How do you cover a patch of aromatic and aliphatic side chains when charged ones lie all around it? That is the problem posed by this helical site on a TIGR02444 family protein from Alphaproteobacteria. Its tryptophan, tyrosines and leucines offer surface to bury, while its lysines, arginines and acidic residues need either water or a polar partner. Every structure and outcome here is computed rather than measured.

Here is the target: MEEEFWEYSKKIYAQSYTSFLWLQDRRSLDVNLLLFCYWLGKKGRRLSIEEVNRCCENVKSLRQQFIVPLRSSRRFLKDIDLPTDYEKLKKAILDVELEGERIEQRILVASLPDILVEGKVAEGEYILIMHYNILKYLEHEKISFDKAIKSTFNEIALSLFPNLSQKVFNQSFL

And here is our starting minibinder, 63 residues long: MTEEDKKFYEYAKRYIRFMKKALKKGDFPSAMAYLVYLDLKKAVKKMKDDGYKFDGMEELLSD

The predicted pose of the binder on its target:
């Protein structure tokens, strides 16, 4: 379960990395929560607002007190004049940060005891379920669904579903 | 050599080059970005070992 989520996460992130980076850096969204929404949609699993709230609360301390500060510290190291071992120190922090992200994904999976209700999902319905979940996450984060966010999710959607029409994409966020 | 292999290689090339630029400006944007970077370099290495001759392979595999 956790390994399936992790492998899916790497694949989807790689396909749309600039979009996920924009959401992380410009809208302060948790990429692991976004990937979780996509993965659950792939499984046909819809999130209630109560389930999203629980998932977000369960990972909140790890993300705010461990992962995000580690990332900030690592990225800051370029700005100081370190005479030696900068690359070794950077790599050590990346490895710890990565383990933190794996732990976050384990917590997310554990927060939903009935994740794997694999109902029949028509080929055109995956994006609807994915975007249903994403809207619940955005609601939790109190993020406005503006033109920039919609455009960014369109890029991800087209990467996942290359034949997706703009009409179907627009309807997937209704 | 398939069309799928060519598409994958061009994609891996764009990602690896993007991440090398990020390294020059500071560091990887996230640990996920770093892991994907390593996985794609391994995949390109395997393509090279399998005899593929794509433009820029040595550059992508270098540190």
């Amino acid at each position: 379960m956790e390994e399936e989520f992790w492998e899916y996460s790497k694949k989807i992130y790689a396909q749309s990395y600039t979009s996920f980076l924009w959401l992380q850096d410009r809208r302060s969204l948790d990429v692991n929560l976004l990937l979780f929404c996509y993965w659950l949609g792939k499984k046909g699993r819809r999130l209630s607002i109560e389930e999203v709230n629980r998932c977000c609360e369960n990972v909140k301390s790890l993300r705010q007190q461990f992962i995000v500060p580690l990332r900030s510290s690592r990225r800051f190291l370029k700005d100081i004049d370190l005479p030696t071992d900068y690359e070794k120190l950077k790599k050590a922090i990346l490895d710890v940060e990565l383990e933190g992200e794996r732990i976050e994904q384990r917590i997310l999976v554990a927060s939903l005891p009935d994740i794997l209700v694999e109902g029949k999902v028509a080929e055109g319905e995956y994006i609807l379920i994915m975007h249903y979940n994403i809207l619940k996450y955005l609601e939790h984060e109190k993020i406005s669904f503006d033109k920039a966010i919609k455009s960014t999710f369109n890029e991800i959607a087209l990467s996942l579903f290359p034949n997706l029409s703009q009409k179907v994409f627009n309807q997937s966020f209704l | 050599m398939t069309e799928e292999d060519k598409k994958f290689y061009e994609y891996a090339k764009r990602y690896i080059r993007f991440m090398k630029k990020a390294l020059k400006k500071g560091d990887f944007p996230s640990a996920m970005a770093y892991l994907v970077y390593l996985d794609l370099k391994k995949a390109v290495k395997k393509m090279k070992d399998d005899g593929y001759k794509f433009d820029g392979m040595e550059e992508l595999l270098s540190d």

The binder meets the site with two helices and the loop between them. We compare each variant with its parent, the best design up to that point.

We begin with R to K at position 14, in the binder's first helix. The substitution is predicted to be neutral for affinity. Arginine only grazes target Y17, whereas with lysine there is a backbone hydrogen bond to it, and binder Y15 gains contact with target Y13. Those additions bring no evident benefit, and we keep arginine.

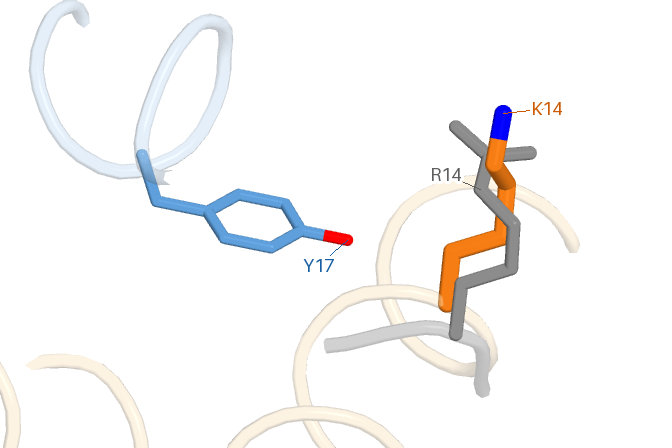
R to K at position 14 beside target Y17, with the old side chain gray, the new one orange and the target blue. Dashes in these pictures mark polar contacts in a single prediction; the text follows the consensus of the predictions, so the two can differ.

Next is L to K at position 23, late in the same helix. This variant is a keeper, predicted to bind better. Leucine has no lasting contact with the target, but lysine forms a salt bridge with target E87. The likely gain comes from giving an idle position a complementary charge. K23 goes into the parent.

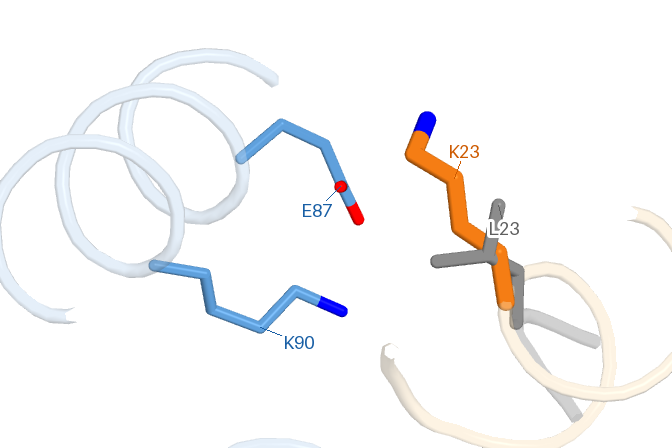
L to K at position 23, with target E87 and K90.

Now two mutations together: F to I at position 18 and A to M at position 33. This form is expected to grip the target far less tightly. In the first helix, phenylalanine lies against target Y17, T18 and L21, while isoleucine scarcely reaches Y17. In the second, methionine adds target Y17 to alanine's contact with Y13. Binder Y11 also loses target A14 and Q15. Lost aromatic surface or added bulk could be responsible, and we take neither mutation forward.

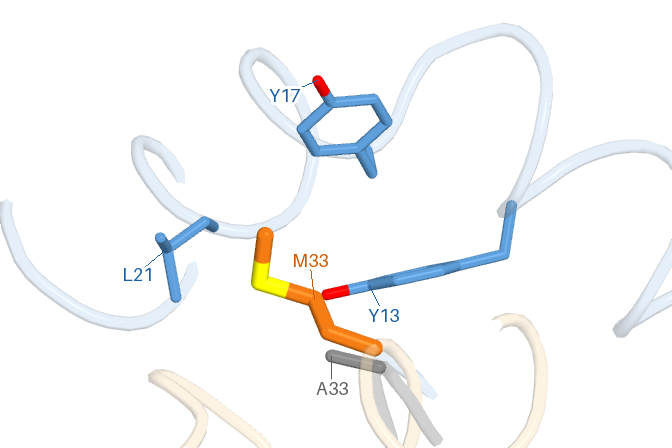
A to M at position 33, with target Y13, Y17 and L21.

Take A to L at position 31, at the start of the second helix. Against the parent, its predicted binding is judged far worse. Alanine sits against target E97 and L98 and makes a backbone hydrogen bond to E97. With leucine, the binder cannot be placed reliably, so we have no new contacts to read. Too little room is a plausible cause, and alanine stays.

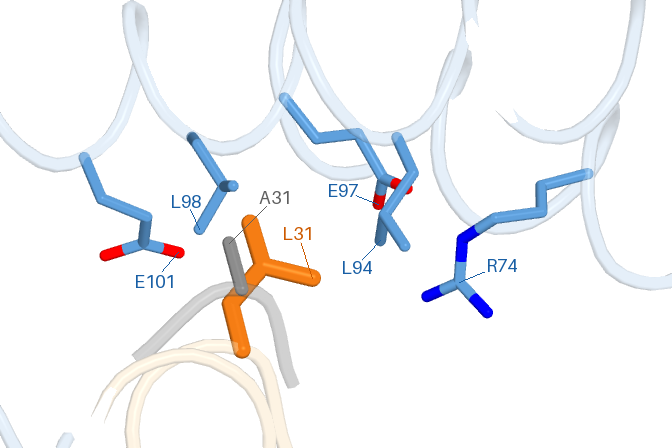
A to L at position 31, with target R74, L94, E97, L98 and E101.

In the loop, the F to Y substitution at position 28 leaves computed affinity about the same. Both residues make a backbone hydrogen bond to target R74, which needs no particular ring. Tyrosine adds contact with target L94, but binder K23 comes near the like charge of target K90. These effects may be small or may cancel. We stay with phenylalanine.

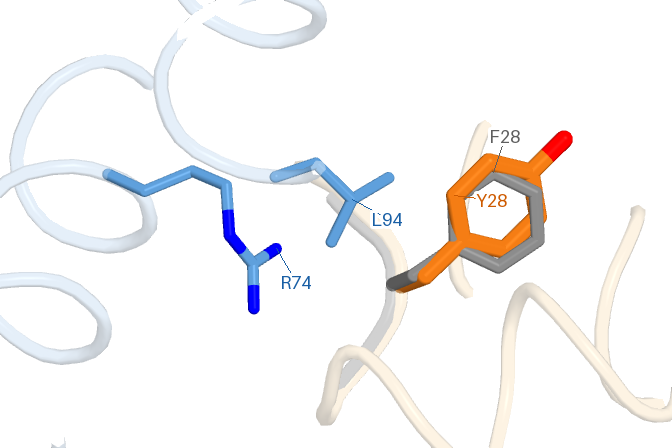
F to Y at position 28, with target R74 and L94.

In the second helix, we pair M to L at position 32 with L to A at position 35. This one we keep, as its modelled binding is better. Leucine at 32 touches target W6, K10 and Y13, just as methionine does. Alanine at 35 retains target W6 but gives up K10 and L98.

Around target Y13, binder Y15 and V36 gain contact and binder S30 loses a hydrogen bond, while binder D39 comes near the negative charge of target E7. Perhaps shorter side chains let the helix settle more closely, though we cannot credit either mutation alone. Both enter the parent.

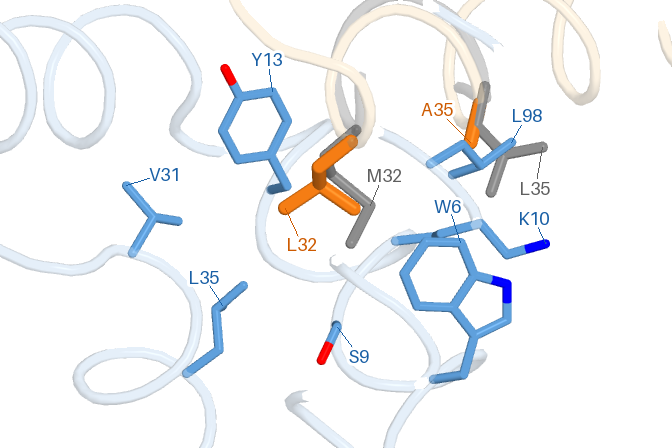
M to L at position 32 and L to A at position 35, with target residues including W6, K10, Y13 and L98.

With Y to F at position 34, also in the second helix, the binder is predicted to grip about as tightly. Either ring rests against target K91 and L94, which suggests that the hydroxyl adds little in this parent. Tyrosine remains.

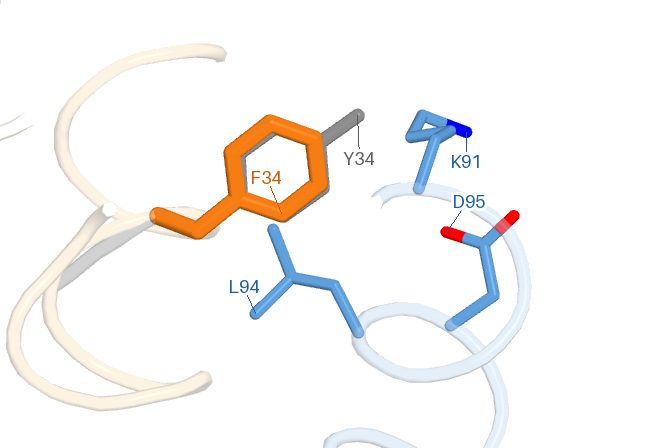
Y to F at position 34, with target K91, L94 and D95.

Back in the loop, consider D to E at position 27. Its computed binding is judged worse than the parent's. Aspartate touches target R74 and K90 and forms a salt bridge with R74. Glutamate keeps all that, touches target R75 and bridges to K90 too, while binder L32 loses target K10. The local contacts do not explain the decline, although a longer, more flexible side chain may cost more to hold still. We retain aspartate.

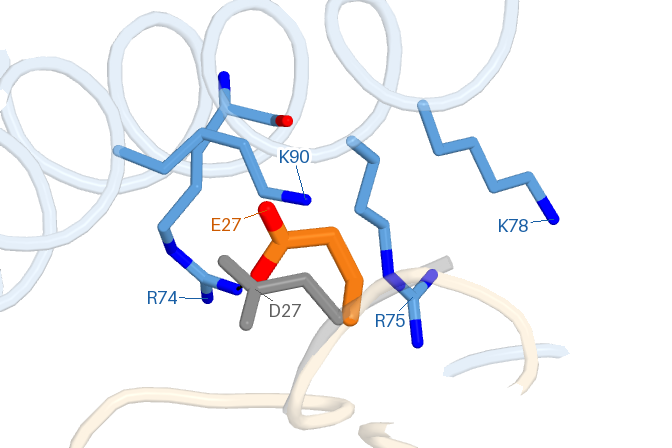
D to E at position 27, with target R74, R75, K78 and K90.

Now we see A to M at position 33 on its own. The substitution sharply reduces predicted affinity. Alanine touches only target Y13, and methionine extends to Y17 and L21. But binder Y15 and V36 both lose target Y13, and binder A31 loses its backbone hydrogen bond to target E97. The larger residue seems to wedge the surfaces apart, and we leave it behind. It could account for the earlier paired result, so the cost of isoleucine at 18 remains unknown.

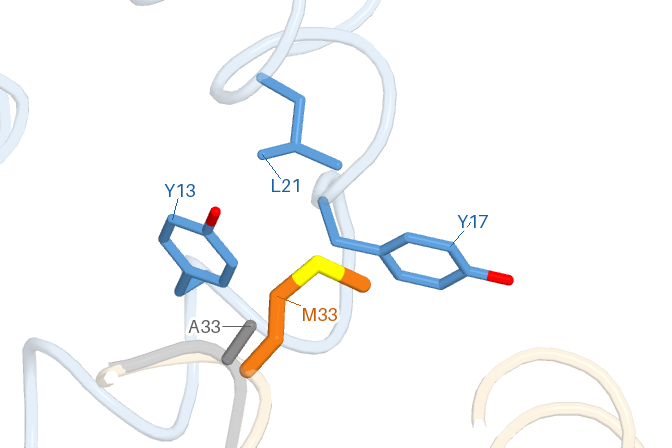
A to M at position 33, with target Y13, Y17 and L21.

The next variant combines A to I at position 31 with V to Y at position 36, both in the second helix. We drop it, since it is predicted to bind far worse. Isoleucine adds contact with target L94 but lacks the backbone hydrogen bond to E97. Tyrosine keeps valine's contacts with target K10 and A14 but loses Y13. The salt bridge from binder K23 to target E87 also goes. Crowding at 31 would fit the leucine result, but either mutation could contribute.

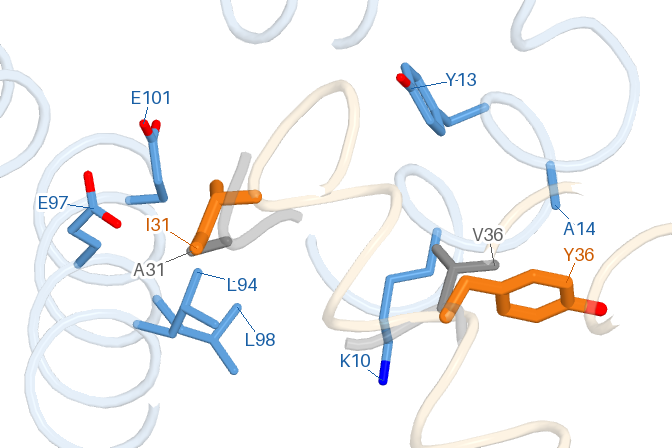
A to I at position 31 and V to Y at position 36, with target residues including K10, Y13, A14, L94 and E97.

Along that helix, we combine A to S at position 33 with D to E at position 39. This form is expected to hold on about as tightly as the parent. Serine, like alanine, touches target Y13. Glutamate, like aspartate, forms a salt bridge with target K10 while lying near target E7. Preserving small size at one position and charge at the other appears sufficient. The parent is unchanged.

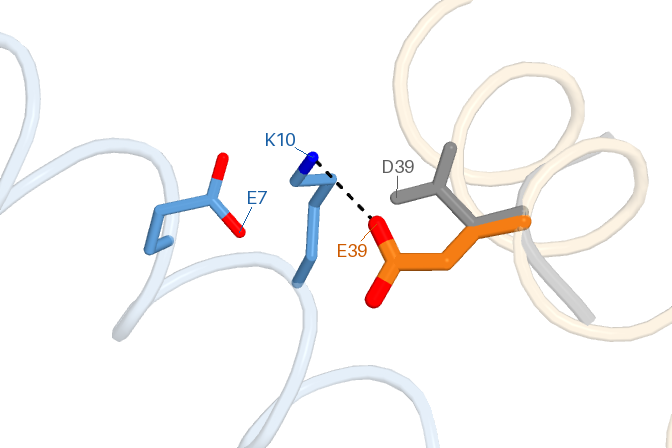
D to E at position 39, with target E7 and K10.

What about A to L at position 33? Its modelled binding is judged far worse than the parent's. Like methionine, leucine reaches beyond target Y13 to Y17 and L21. Meanwhile binder Y15 loses target Y13, binder L32 loses target K10, and binder P29 loses its backbone hydrogen bond to target Q24. With serine tolerated and both large residues costly, size is the likely limit. We keep alanine.

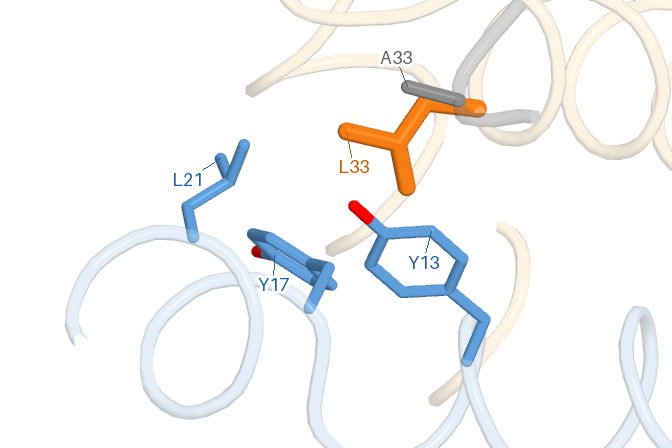
A to L at position 33, with target Y13, Y17 and L21.

The S to N substitution at position 30, in the loop, is neutral for predicted affinity. Serine makes only glancing contacts. Asparagine's amide forms hydrogen bonds with target Y13 and Q24, and the residue leans on target R71, though binder V36 loses target Y13. The new bonds may simply repay the cost of taking an amide out of water. Serine stays.

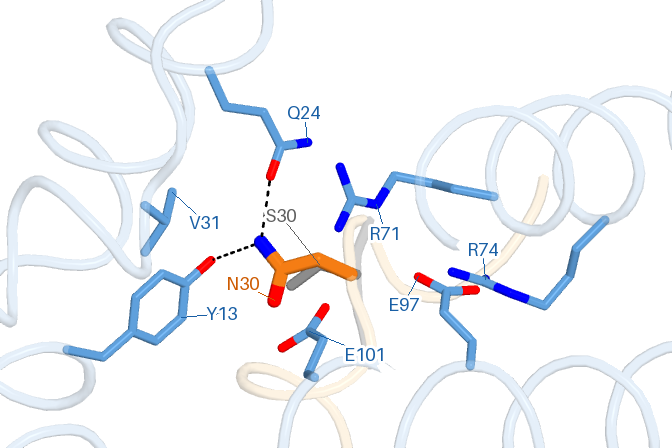
S to N at position 30, with target residues including Y13, Q24 and R71.

Then comes the variant with L to F at position 32: no gain, no loss in computed binding. The ring keeps leucine's contacts with target W6, K10 and Y13 and adds the target's S9 and L35. There seems to be room for a larger hydrophobic group here, but no reward for it, so we continue with leucine.

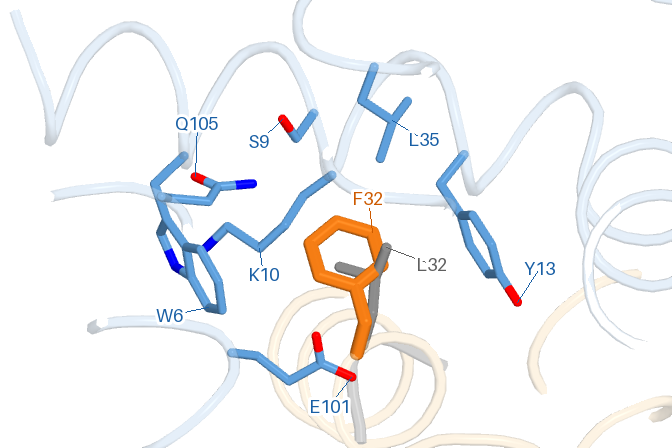
L to F at position 32, with target residues including W6, S9, K10, Y13 and L35.

We return to the first helix for Y to M at position 11. This form is predicted to grip the target more tightly. Both side chains lie against target A14, and binder L32 loses target K10, so the contacts offer no clear explanation. Flexible methionine might fit against a small methyl group more easily than a rigid ring does. M11 joins the parent.

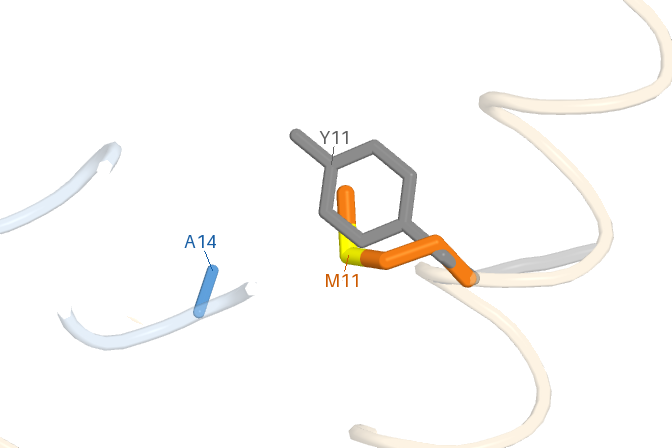
Y to M at position 11, with target A14.

One turn along is Y to W at position 15. Set against the new parent, its predicted binding is far worse. Tyrosine spans target Y13, A14 and Y17, and tryptophan loses Y13. Although some contacts form elsewhere, binder M11 leaves target A14, and binder F18 and P29 both leave target L21. The wider ring probably disturbs how the helix sits. We keep tyrosine.

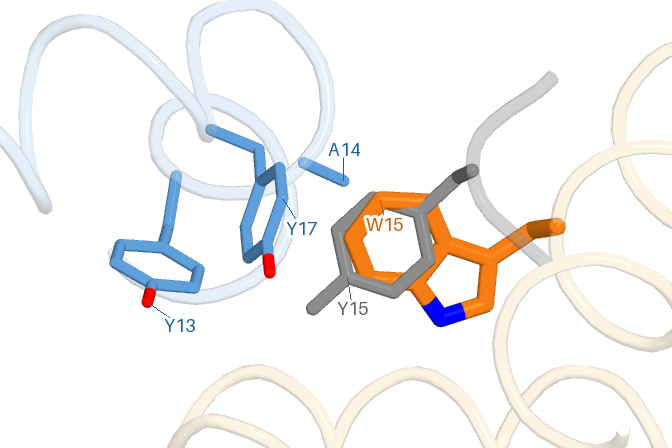
Y to W at position 15, with target Y13, A14 and Y17.

Now take M to K at position 19, in the first helix, with D to L at position 27, in the loop. Together the substitutions reduce predicted affinity. Methionine brushes target Y13 and Y17, while lysine finds no stable partner. Leucine cannot make aspartate's salt bridge to target R74 and instead touches target L21. The binder shifts, and its M11 and Y15 lose target A14. Losing the charge pair is a plausible cause, but the mutations are not separated here. Neither is carried forward.

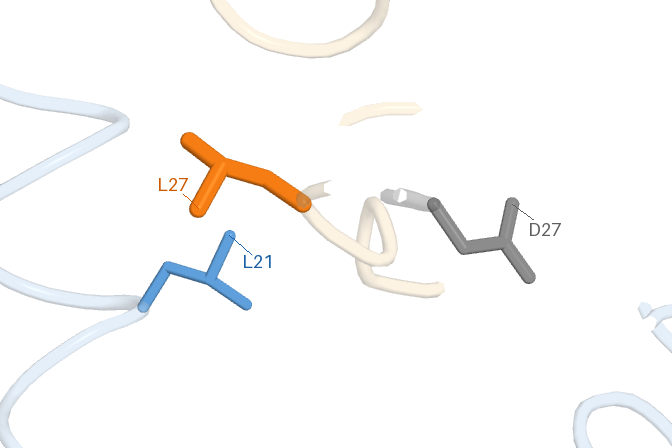
D to L at position 27 near target L21, with the old binder laid onto the new pose.

The best design overall therefore carries Y to M at position 11, L to K at position 23, M to L at position 32 and L to A at position 35. It is predicted to bind far better than the start, and its interface is modelled with confidence.

Here is its sequence: MTEEDKKFYEMAKRYIRFMKKAKKKGDFPSALAYAVYLDLKKAVKKMKDDGYKFDGMEELLSD

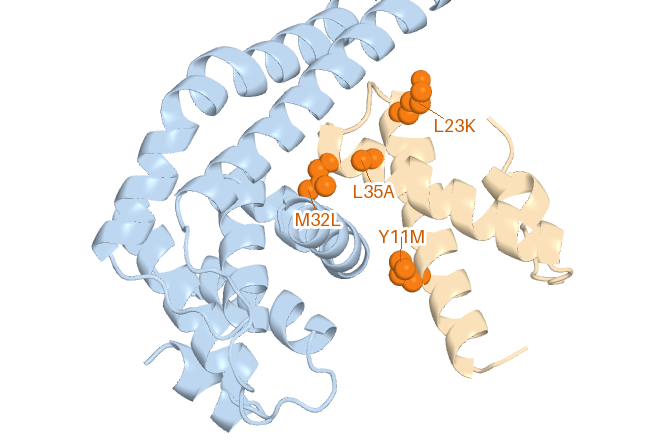
The whole final complex, with the target pale blue, the binder pale orange and the side chains that differ from the start as orange spheres.

So what does this target want from a binder? Along the first helix, the predictions favor methionine at 11, tyrosine at 15 and phenylalanine at 18, together covering target Y13, A14, Y17, T18 and L21. They favor complementary charges: lysine at 23 for target E87, aspartate at 27 for target R74, and either acid at 39 for target K10. The binder's backbone at 28, 29 and 31 supplies hydrogen bonds to target R74, Q24 and E97.

Along the second helix, they favor alanine at 31, alanine or serine at 33, and leucine or phenylalanine at 32 alongside alanine at 35, facing target W6. Either tyrosine or phenylalanine serves at 34. They argue against bulk at 31 or 33, tryptophan at 15 and a longer acid at 27. In these models, a side chain that reaches more of the target is often no better, so always check what its neighbors give up to make room.